# Mutating an antibody Fv against a tail assembly chaperone

The target was a tail assembly chaperone: MAKQTTSPAEAEAKGIETQQVAYGGHAYEVPATVDDWPIEALEAAERGLPSTLLRSVLGPAQYGAFKARHNTVKDLRALSDAIAEASGFTASLGN

The starting Fv, with its heavy chain (HC) and light chain (LC) each numbered sequentially: VH: EVQLVESGGGLVQPGRSLRLSCAASGFTFSDYSMNWVRQAPGKGLEWVSGIDPVESYPSYADSVQGRFTISRDNGKNSLYLQMNSLRAEDTALYFCAKAGRPYTSGSGADVWGQGTMVTVSS VL: QSELTQPRSVSGSPGQSVTISCTGSSSNNIAGKPVHWYQQHPGKAPKLLISGDSNRPSGVPDRFSGSKSGNTASLTISGLQAEDEADYYCQSTGYFTPTGVFGTGTDVTVL

The two are predicted to dock like this:
Amino acid sequence: MAKQTTSPAEAEAKGIETQQVAYGGHAYEVPATVDDWPIEALEAAERGLPSTLLRSVLGPAQYGAFKARHNTVKDLRALSDAIAEASGFTASLGN
Amino acid sequence: EVQLVESGGGLVQPGRSLRLSCAASGFTFSDYSMNWVRQAPGKGLEWVSGIDPVESYPSYADSVQGRFTISRDNGKNSLYLQMNSLRAEDTALYFCAKAGRPYTSGSGADVWGQGTMVTVSS
Amino acid sequence: QSELTQPRSVSGSPGQSVTISCTGSSSNNIAGKPVHWYQQHPGKAPKLLISGDSNRPSGVPDRFSGSKSGNTASLTISGLQAEDEADYYCQSTGYFTPTGVFGTGTDVTVL
């Protein structure tokens, strides 16, 4: 089955607010909140699958650019952590 | 009931090797990151190593990098720690710990085993 | 990475509140990282009390609460009880990076 991703162009077309997450001197555009993530991205986050998460949230163009610049598991985890932090992970709705 | 049971500890001389095992039950093992945490007698907790779920990417504390190897066998619901070139400072009770889900728990260690004791002494 | 700094000990009388701090360093700032809290009674395995800064797992009494402001996380035990006498550790992790920097540990005494 085709994976659901959120490219910057798709986000703009759907009216999804985005934010930038910096890593390694470059900025990556992702949805501003988890509410706008593809379902597959949330499932990957719940399963601890950072490669699947990044493909889904960044979309193919940004993920390809990321891998061309940073091709290690350490980088993969670090950008995934930065996106999680920027997206308010573990901040409870009842906080 | 979610359980983690460690085994393989013992008394060994410096420079020798041990392999620790952790048997998991009561949850879908392949969905969760797993960790080894140690505690030297009378001391605090020290994270040793962790491993991602299906992709199985390991990570290590600086103090054990290059000497210890974490691995998992999702088909056997088992976590392992191969400990080579053991030193006196590796003496500790070694715990197996299951991380929770990243989104809702931030990967906090929500289930712990009882620990298995490793003593490295000349 | 450096350990997270906790007070060596805190104490309180039954029914009082105590607060345990957990502070990162400049090289290990915890502001953007989830912080977890564990309780450990003598001879026992640690037990998760608080995950992701403030989430209380099922079965943990509501007198335990967590918060974080900047580079300092806090665990508060309100209505202190005798069974709360134990060691308490904070831990900073990544969401997807399984590094686990623990705090130095705090011995809580109930007077």

All structures were computed models, and the binding outcomes drawn from them were predictions, not measurements.

## Trial 1: LC Tyr95Phe

The bottom line on LC Tyr95Phe was poorer predicted binding. In the parent, this CDR-L3 tyrosine lay against target Ala84, Glu85, Phe89 and Thr90 and hydrogen-bonded to the Phe89 backbone. Phenylalanine kept the packing and a main-chain bond to target Asp81, but had no hydroxyl for the bond to Phe89. That polar anchor probably mattered, and the starting design remained the parent.

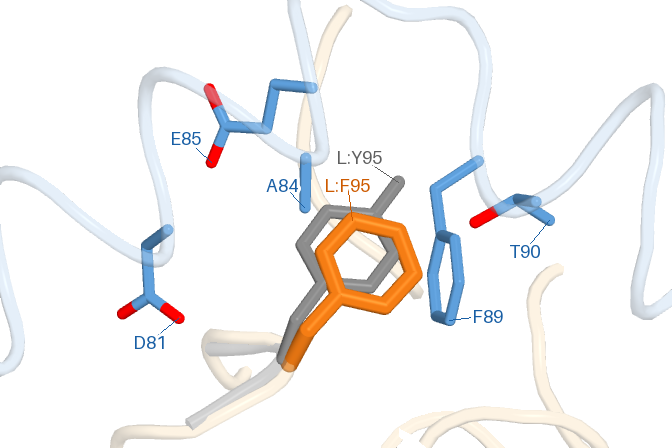
LC Tyr95Phe, with the old side chain in gray, the new one in orange, and target Asp81, Ala84, Glu85, Phe89 and Thr90 in blue. The close-ups each come from a single predicted structure, whose polar contacts are dashed; only those that persist from model to model count as bonds in the text.

## Trial 2: HC Tyr103Ala

Introducing HC Tyr103Ala decreased the predicted affinity. The CDR-H3 tyrosine had reached three hydrophobic target residues, Val34, Leu42 and Phe89, whereas alanine reached only Phe89. A methyl group presumably buried too little of that surface to replace a ring, so the tyrosine stayed.

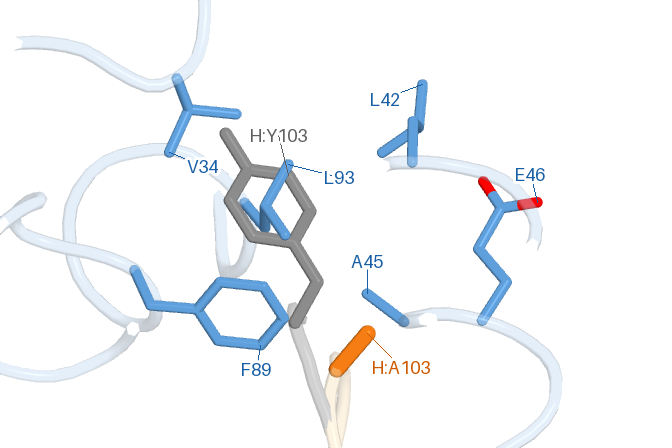
HC Tyr103Ala with target Val34, Leu42 and Phe89.

## Trial 3: HC Arg101Lys and HC Gly106Tyr

The CDR-H3 double mutant HC Arg101Lys with HC Gly106Tyr was classified by the prediction as affinity-reducing. Arginine had rested on target Glu46 and hydrogen-bonded to its backbone; lysine, despite carrying the same charge, only grazed target Asn95. The new tyrosine met target Leu93, where glycine had merely brushed Thr90. The binder also shifted on the target. Neither mutation could be blamed alone, and both were dropped.

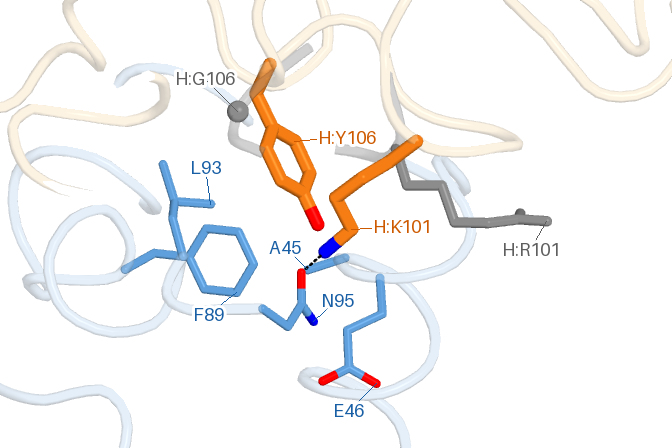
HC Arg101Lys and HC Gly106Tyr with target Glu46, Leu93 and Asn95, the old binder overlaid on the new pose.

## Trial 4: HC Glu55Asn

If HC Glu55Asn were made, the model suggested, binding would be essentially untouched. The CDR-H2 glutamate had hydrogen-bonded to target Ser51, while the shorter asparagine found no lasting partner. That bond seemed dispensable, perhaps because water could satisfy the same groups. The parent was retained.

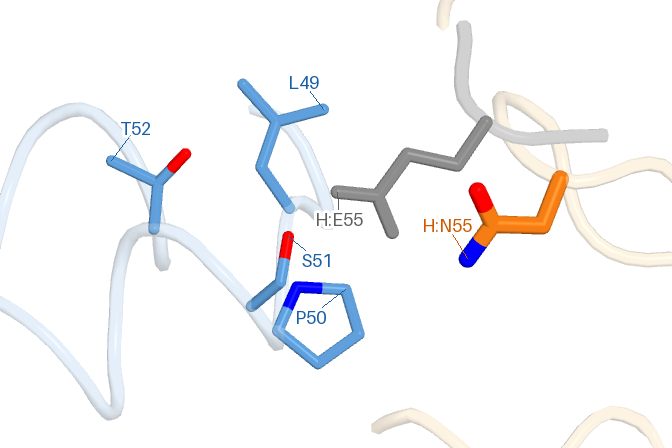
HC Glu55Asn beside target Leu49, Pro50, Ser51 and Thr52.

## Trial 5: HC Asp31Leu and LC Gly52Glu

According to the prediction, HC Asp31Leu with LC Gly52Glu made the binder worse at holding the target. In CDR-H1, leucine lost the aspartate's faint contact with target Arg47. In CDR-L2, glutamate reached target Leu93, where glycine had only skimmed Thr90. The pose moved, adding light-chain contacts with target Glu85 and Thr90 but separating HC Val54 from target Leu49 and breaking the bond from HC Arg101 to target Glu46. The losses may have outweighed the gains, and neither mutation was kept.

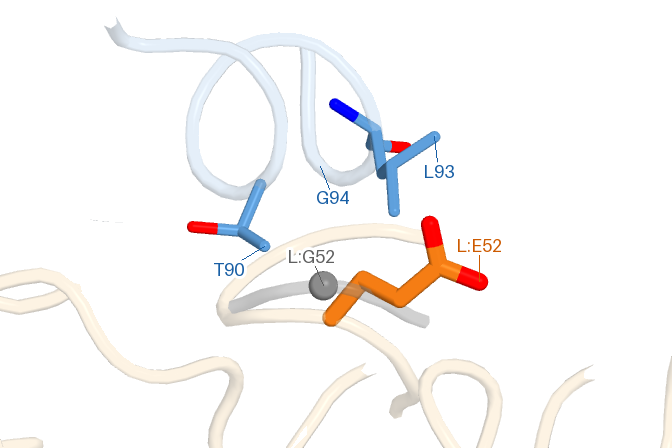
LC Gly52Glu near target Thr90, Leu93 and Gly94.

## Trial 6: HC Tyr57Trp and LC Gly94Arg

For HC Tyr57Trp with LC Gly94Arg, the computed verdict was improved binding. The CDR-H2 tryptophan preserved the tyrosine's contact with target Val73 and its backbone bond to target Arg77. In CDR-L3, glycine had hardly reached target Asp81, but arginine lay against it and formed a salt bridge with target Glu85. These two acids sat one helical turn apart, a plausible home for a long, positive side chain. HC Tyr103 also gained contacts with target Glu46 and Ser92. This trial could not divide the credit, and both mutations entered the new parent.

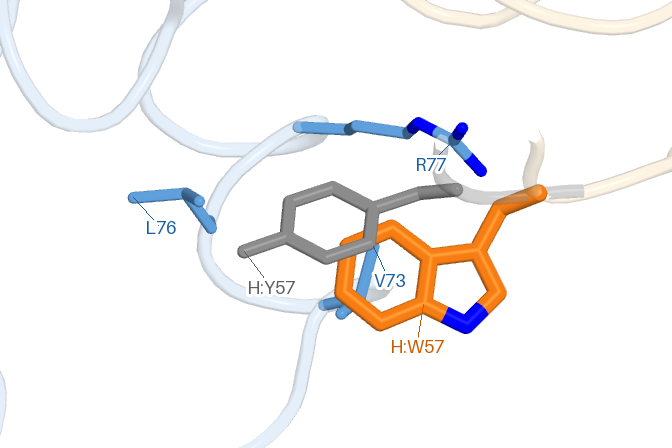
HC Tyr57Trp with target Val73, Leu76 and Arg77.

## Trial 7: HC Trp57Asp and LC Arg94His

Introducing HC Trp57Asp and LC Arg94His lowered the modelled affinity. Aspartate touched target Lys74 but gave up the tryptophan's contacts with Val73 and Arg77. Histidine still met target Asp81, but offered Glu85 a hydrogen bond in place of a salt bridge, as suited a mostly uncharged ring. Either the lost bulk or the lost charge could have been responsible, and the parent stood.

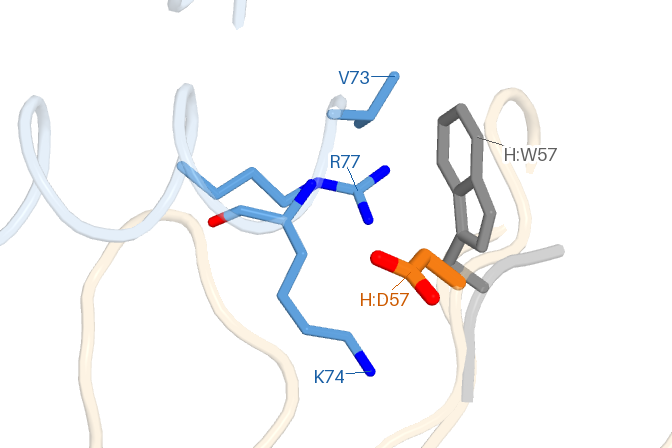
HC Trp57Asp with target Val73, Lys74 and Arg77, the old binder overlaid on the new pose.

## Trial 8: LC Phe96Val

The LC Phe96Val mutant was predicted to be strongly affinity-reducing. This CDR-L3 phenylalanine had nestled among target Ala45, Leu53, Ser80, Asp81 and Phe89, bridging separate helical segments. Valine kept the backbone bond to Asp81 and touched target Pro50, Arg77 and Ser80, but no longer reached Ala45, Leu53 or Phe89. Hydrophobicity apparently needed to come with size here, and valine was rejected.

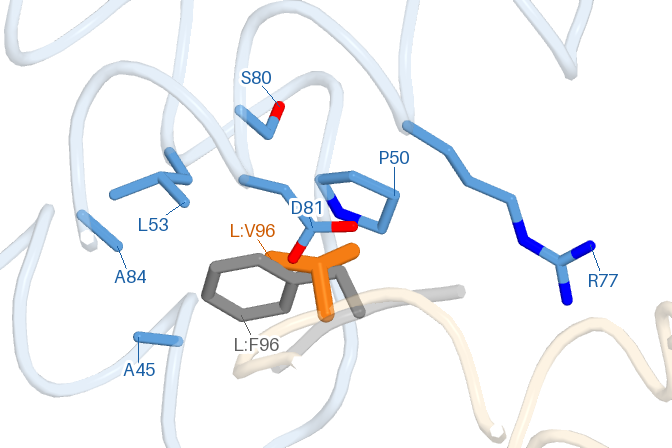
LC Phe96Val among target Ala45, Pro50, Leu53, Arg77, Ser80 and Asp81.

## Trial 9: LC Gly32Tyr and LC Tyr95Asn

Were LC Gly32Tyr and LC Tyr95Asn made together, binding would be expected to suffer badly. The new CDR-L1 tyrosine leaned on target Glu85 and Gly88, where glycine had made only glancing contacts. Asparagine at LC 95 retained target Phe89 and the backbone bond to Asp81, but lost the packing against Ala84 and Glu85 and the hydrogen bonds to Thr90. The pose also changed. Removing the ring was a plausible cause, though added bulk at LC 32 could not be excluded. Both mutations were discarded.

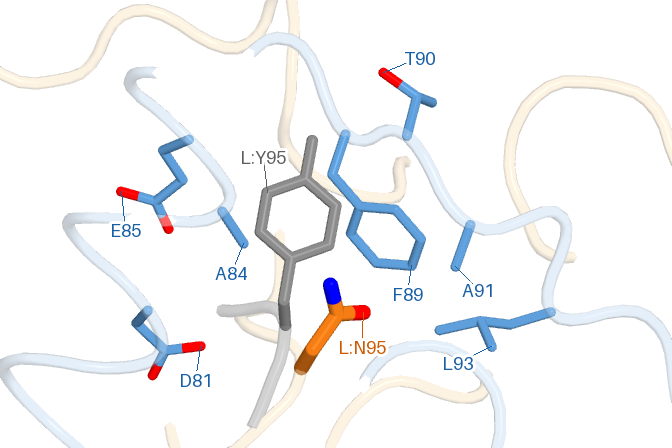
LC Tyr95Asn with target Asp81, Ala84, Glu85, Phe89 and Thr90.

## Trial 10: HC Thr104Asn

In the prediction, HC Thr104Asn left the binder far worse at holding the target. The CDR-H3 threonine had hydrogen-bonded to target Glu46 through both backbone and side chain, whereas asparagine made no stable contact. The binder repositioned, and HC Arg101 also let go of Glu46. New contacts, including a salt bridge from LC Arg94 to target Asp81, evidently did not compensate. Threonine's geometry seemed to matter more than polarity alone, and it was retained.

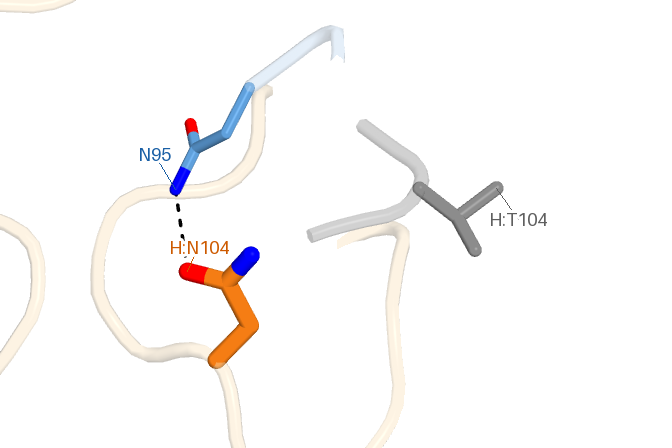
HC Thr104Asn with target Asn95, the old binder overlaid on the new pose.

## Trial 11: HC Asp52Met

The bottom line on HC Asp52Met was improved predicted binding. The local contacts did not explain this: the CDR-H2 aspartate had formed a salt bridge with target Arg77, and methionine had no persistent partner. The pose shifted, however. LC Gly32 gained a backbone bond to target Thr90, LC Pro34 met target Leu93, and HC Tyr103 exchanged target Val34 for Arg47, while HC Arg101 released target Glu46. The benefit may have come from this overall rearrangement, and the mutant became the parent.

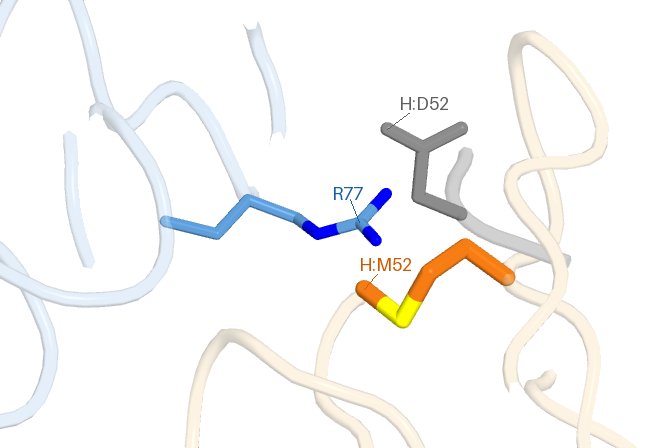
HC Asp52Met with target Arg77.

## Trial 12: LC Arg94Gly

Introducing the reversion LC Arg94Gly sharply decreased the predicted affinity. Glycine lost the salt bridge to target Glu85 and most of the contact with Asp81. The binder moved, and CDR-L1 lost contacts with target Thr90 and Glu85. Unlike trial 6, this trial isolated the arginine, supporting its importance in this parent, probably through both charge and reach. Arginine was kept.

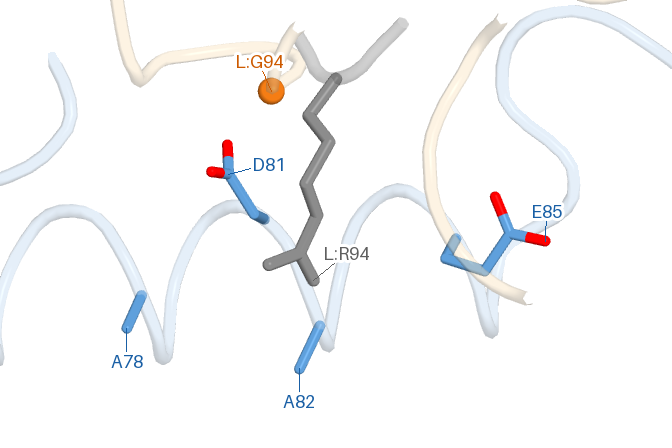
LC Arg94Gly beside target Ala78, Asp81, Ala82 and Glu85.

## Trial 13: LC Phe96Thr

The prediction classed LC Phe96Thr as severely affinity-reducing. In the parent, the ring touched target Ala45, Gly48, Pro50, Leu53, Arg77, Ser80 and Asp81. Threonine made backbone bonds to Arg77 and Asp81 but packed only against Arg77. As with valine, a small branched residue probably left the pocket underfilled, so phenylalanine stayed.

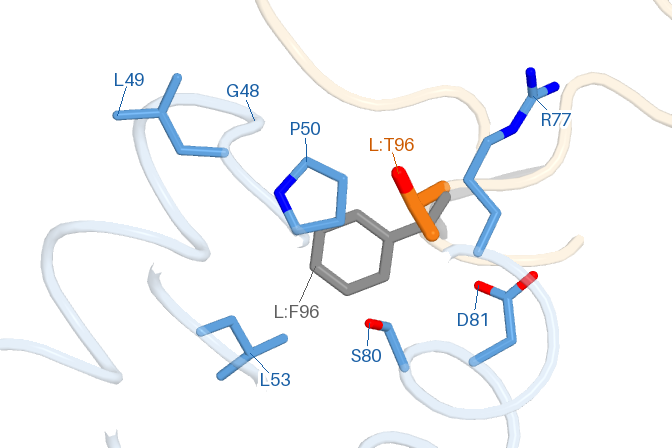
LC Phe96Thr among target Gly48, Pro50, Leu53, Arg77, Ser80 and Asp81.

## Trial 14: LC Pro34Ala

If LC Pro34Ala were made, binding would be expected to stay about the same. The CDR-L1 proline had rested on target Thr90 and Leu93, while alanine only brushed Thr90. This packing apparently contributed little, so the proline's new contact was unlikely to explain trial 11 by itself. The parent was unchanged.

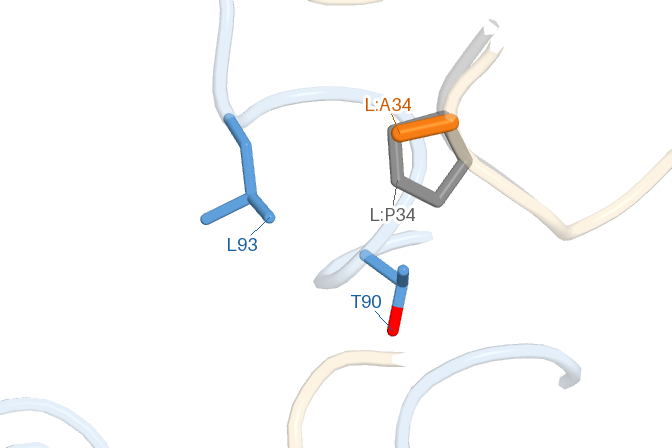
LC Pro34Ala with target Thr90 and Leu93.

## Trial 15: LC Tyr95Trp

According to the prediction, LC Tyr95Trp made the binder neither clearly better nor worse at holding the target. Tyrosine had hydrogen-bonded to the backbone of target Ala45 and lain against Ala45, Phe89 and Leu93. Tryptophan kept that bond and the backbone bond to target Asp81, while covering Phe89, Thr90 and Leu93. Its indole NH presumably stood in for the hydroxyl, a donor that phenylalanine had lacked in trial 1. With no clear gain, tyrosine remained.

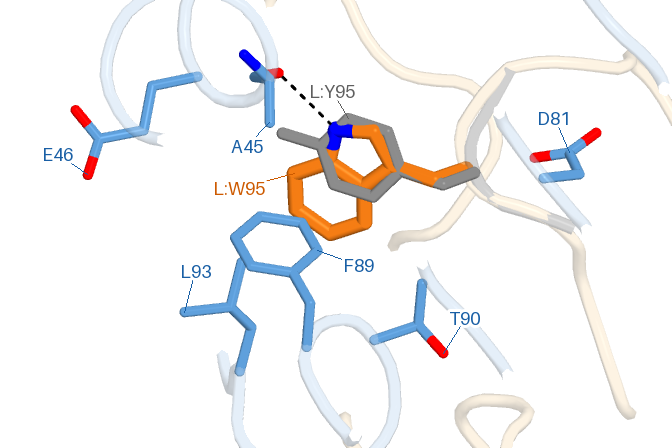
LC Tyr95Trp with target Ala45, Asp81, Phe89, Thr90 and Leu93.

## The final design and the target's preferences

The best design came from trial 11 and carried HC Asp52Met, HC Tyr57Trp and LC Gly94Arg. It was predicted to bind far better than the starting Fv, with a confidently modelled interface.

Final sequence: VH: EVQLVESGGGLVQPGRSLRLSCAASGFTFSDYSMNWVRQAPGKGLEWVSGIMPVESWPSYADSVQGRFTISRDNGKNSLYLQMNSLRAEDTALYFCAKAGRPYTSGSGADVWGQGTMVTVSS VL: QSELTQPRSVSGSPGQSVTISCTGSSSNNIAGKPVHWYQQHPGKAPKLLISGDSNRPSGVPDRFSGSKSGNTASLTISGLQAEDEADYYCQSTRYFTPTGVFGTGTDVTVL

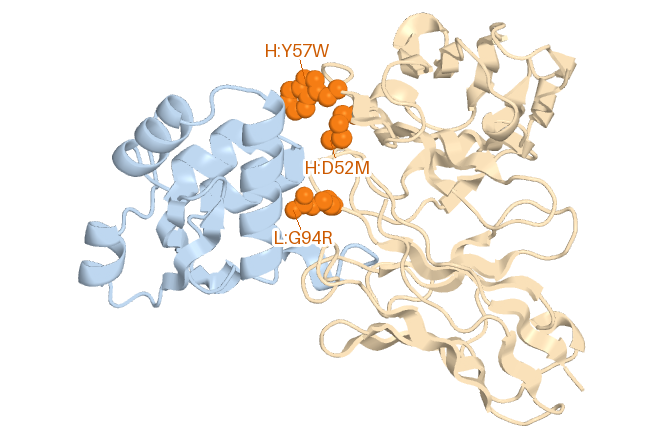
The whole final complex, with the target in pale blue, the binder in pale orange and the side chains that differ from the start as orange spheres.

The predictions favored an interface carried by CDR-L3, with LC 95 to 97 hydrogen-bonded through their backbones to target Asp81. They favored a long, positive arginine at LC 94 facing target Asp81 and Glu85, an aromatic hydrogen-bond donor at LC 95, and a large hydrophobic ring at LC 96 reaching target Ala45 and Leu53.

On the heavy chain, they favored tyrosine over alanine at 103, threonine over asparagine at 104 and, for less clear reasons, methionine over aspartate at 52. An aromatic residue at HC 57 appeared to suit target Val73 and Arg77, although that position was never tested alone. HC 55 and LC 34 each tolerated the one substitution tried.

The changes to avoid, by these predictions, were shrinking LC Phe96 or HC Tyr103, removing the arginine at LC 94 or the donor at LC 95, and assuming that another polar residue could replace HC Thr104.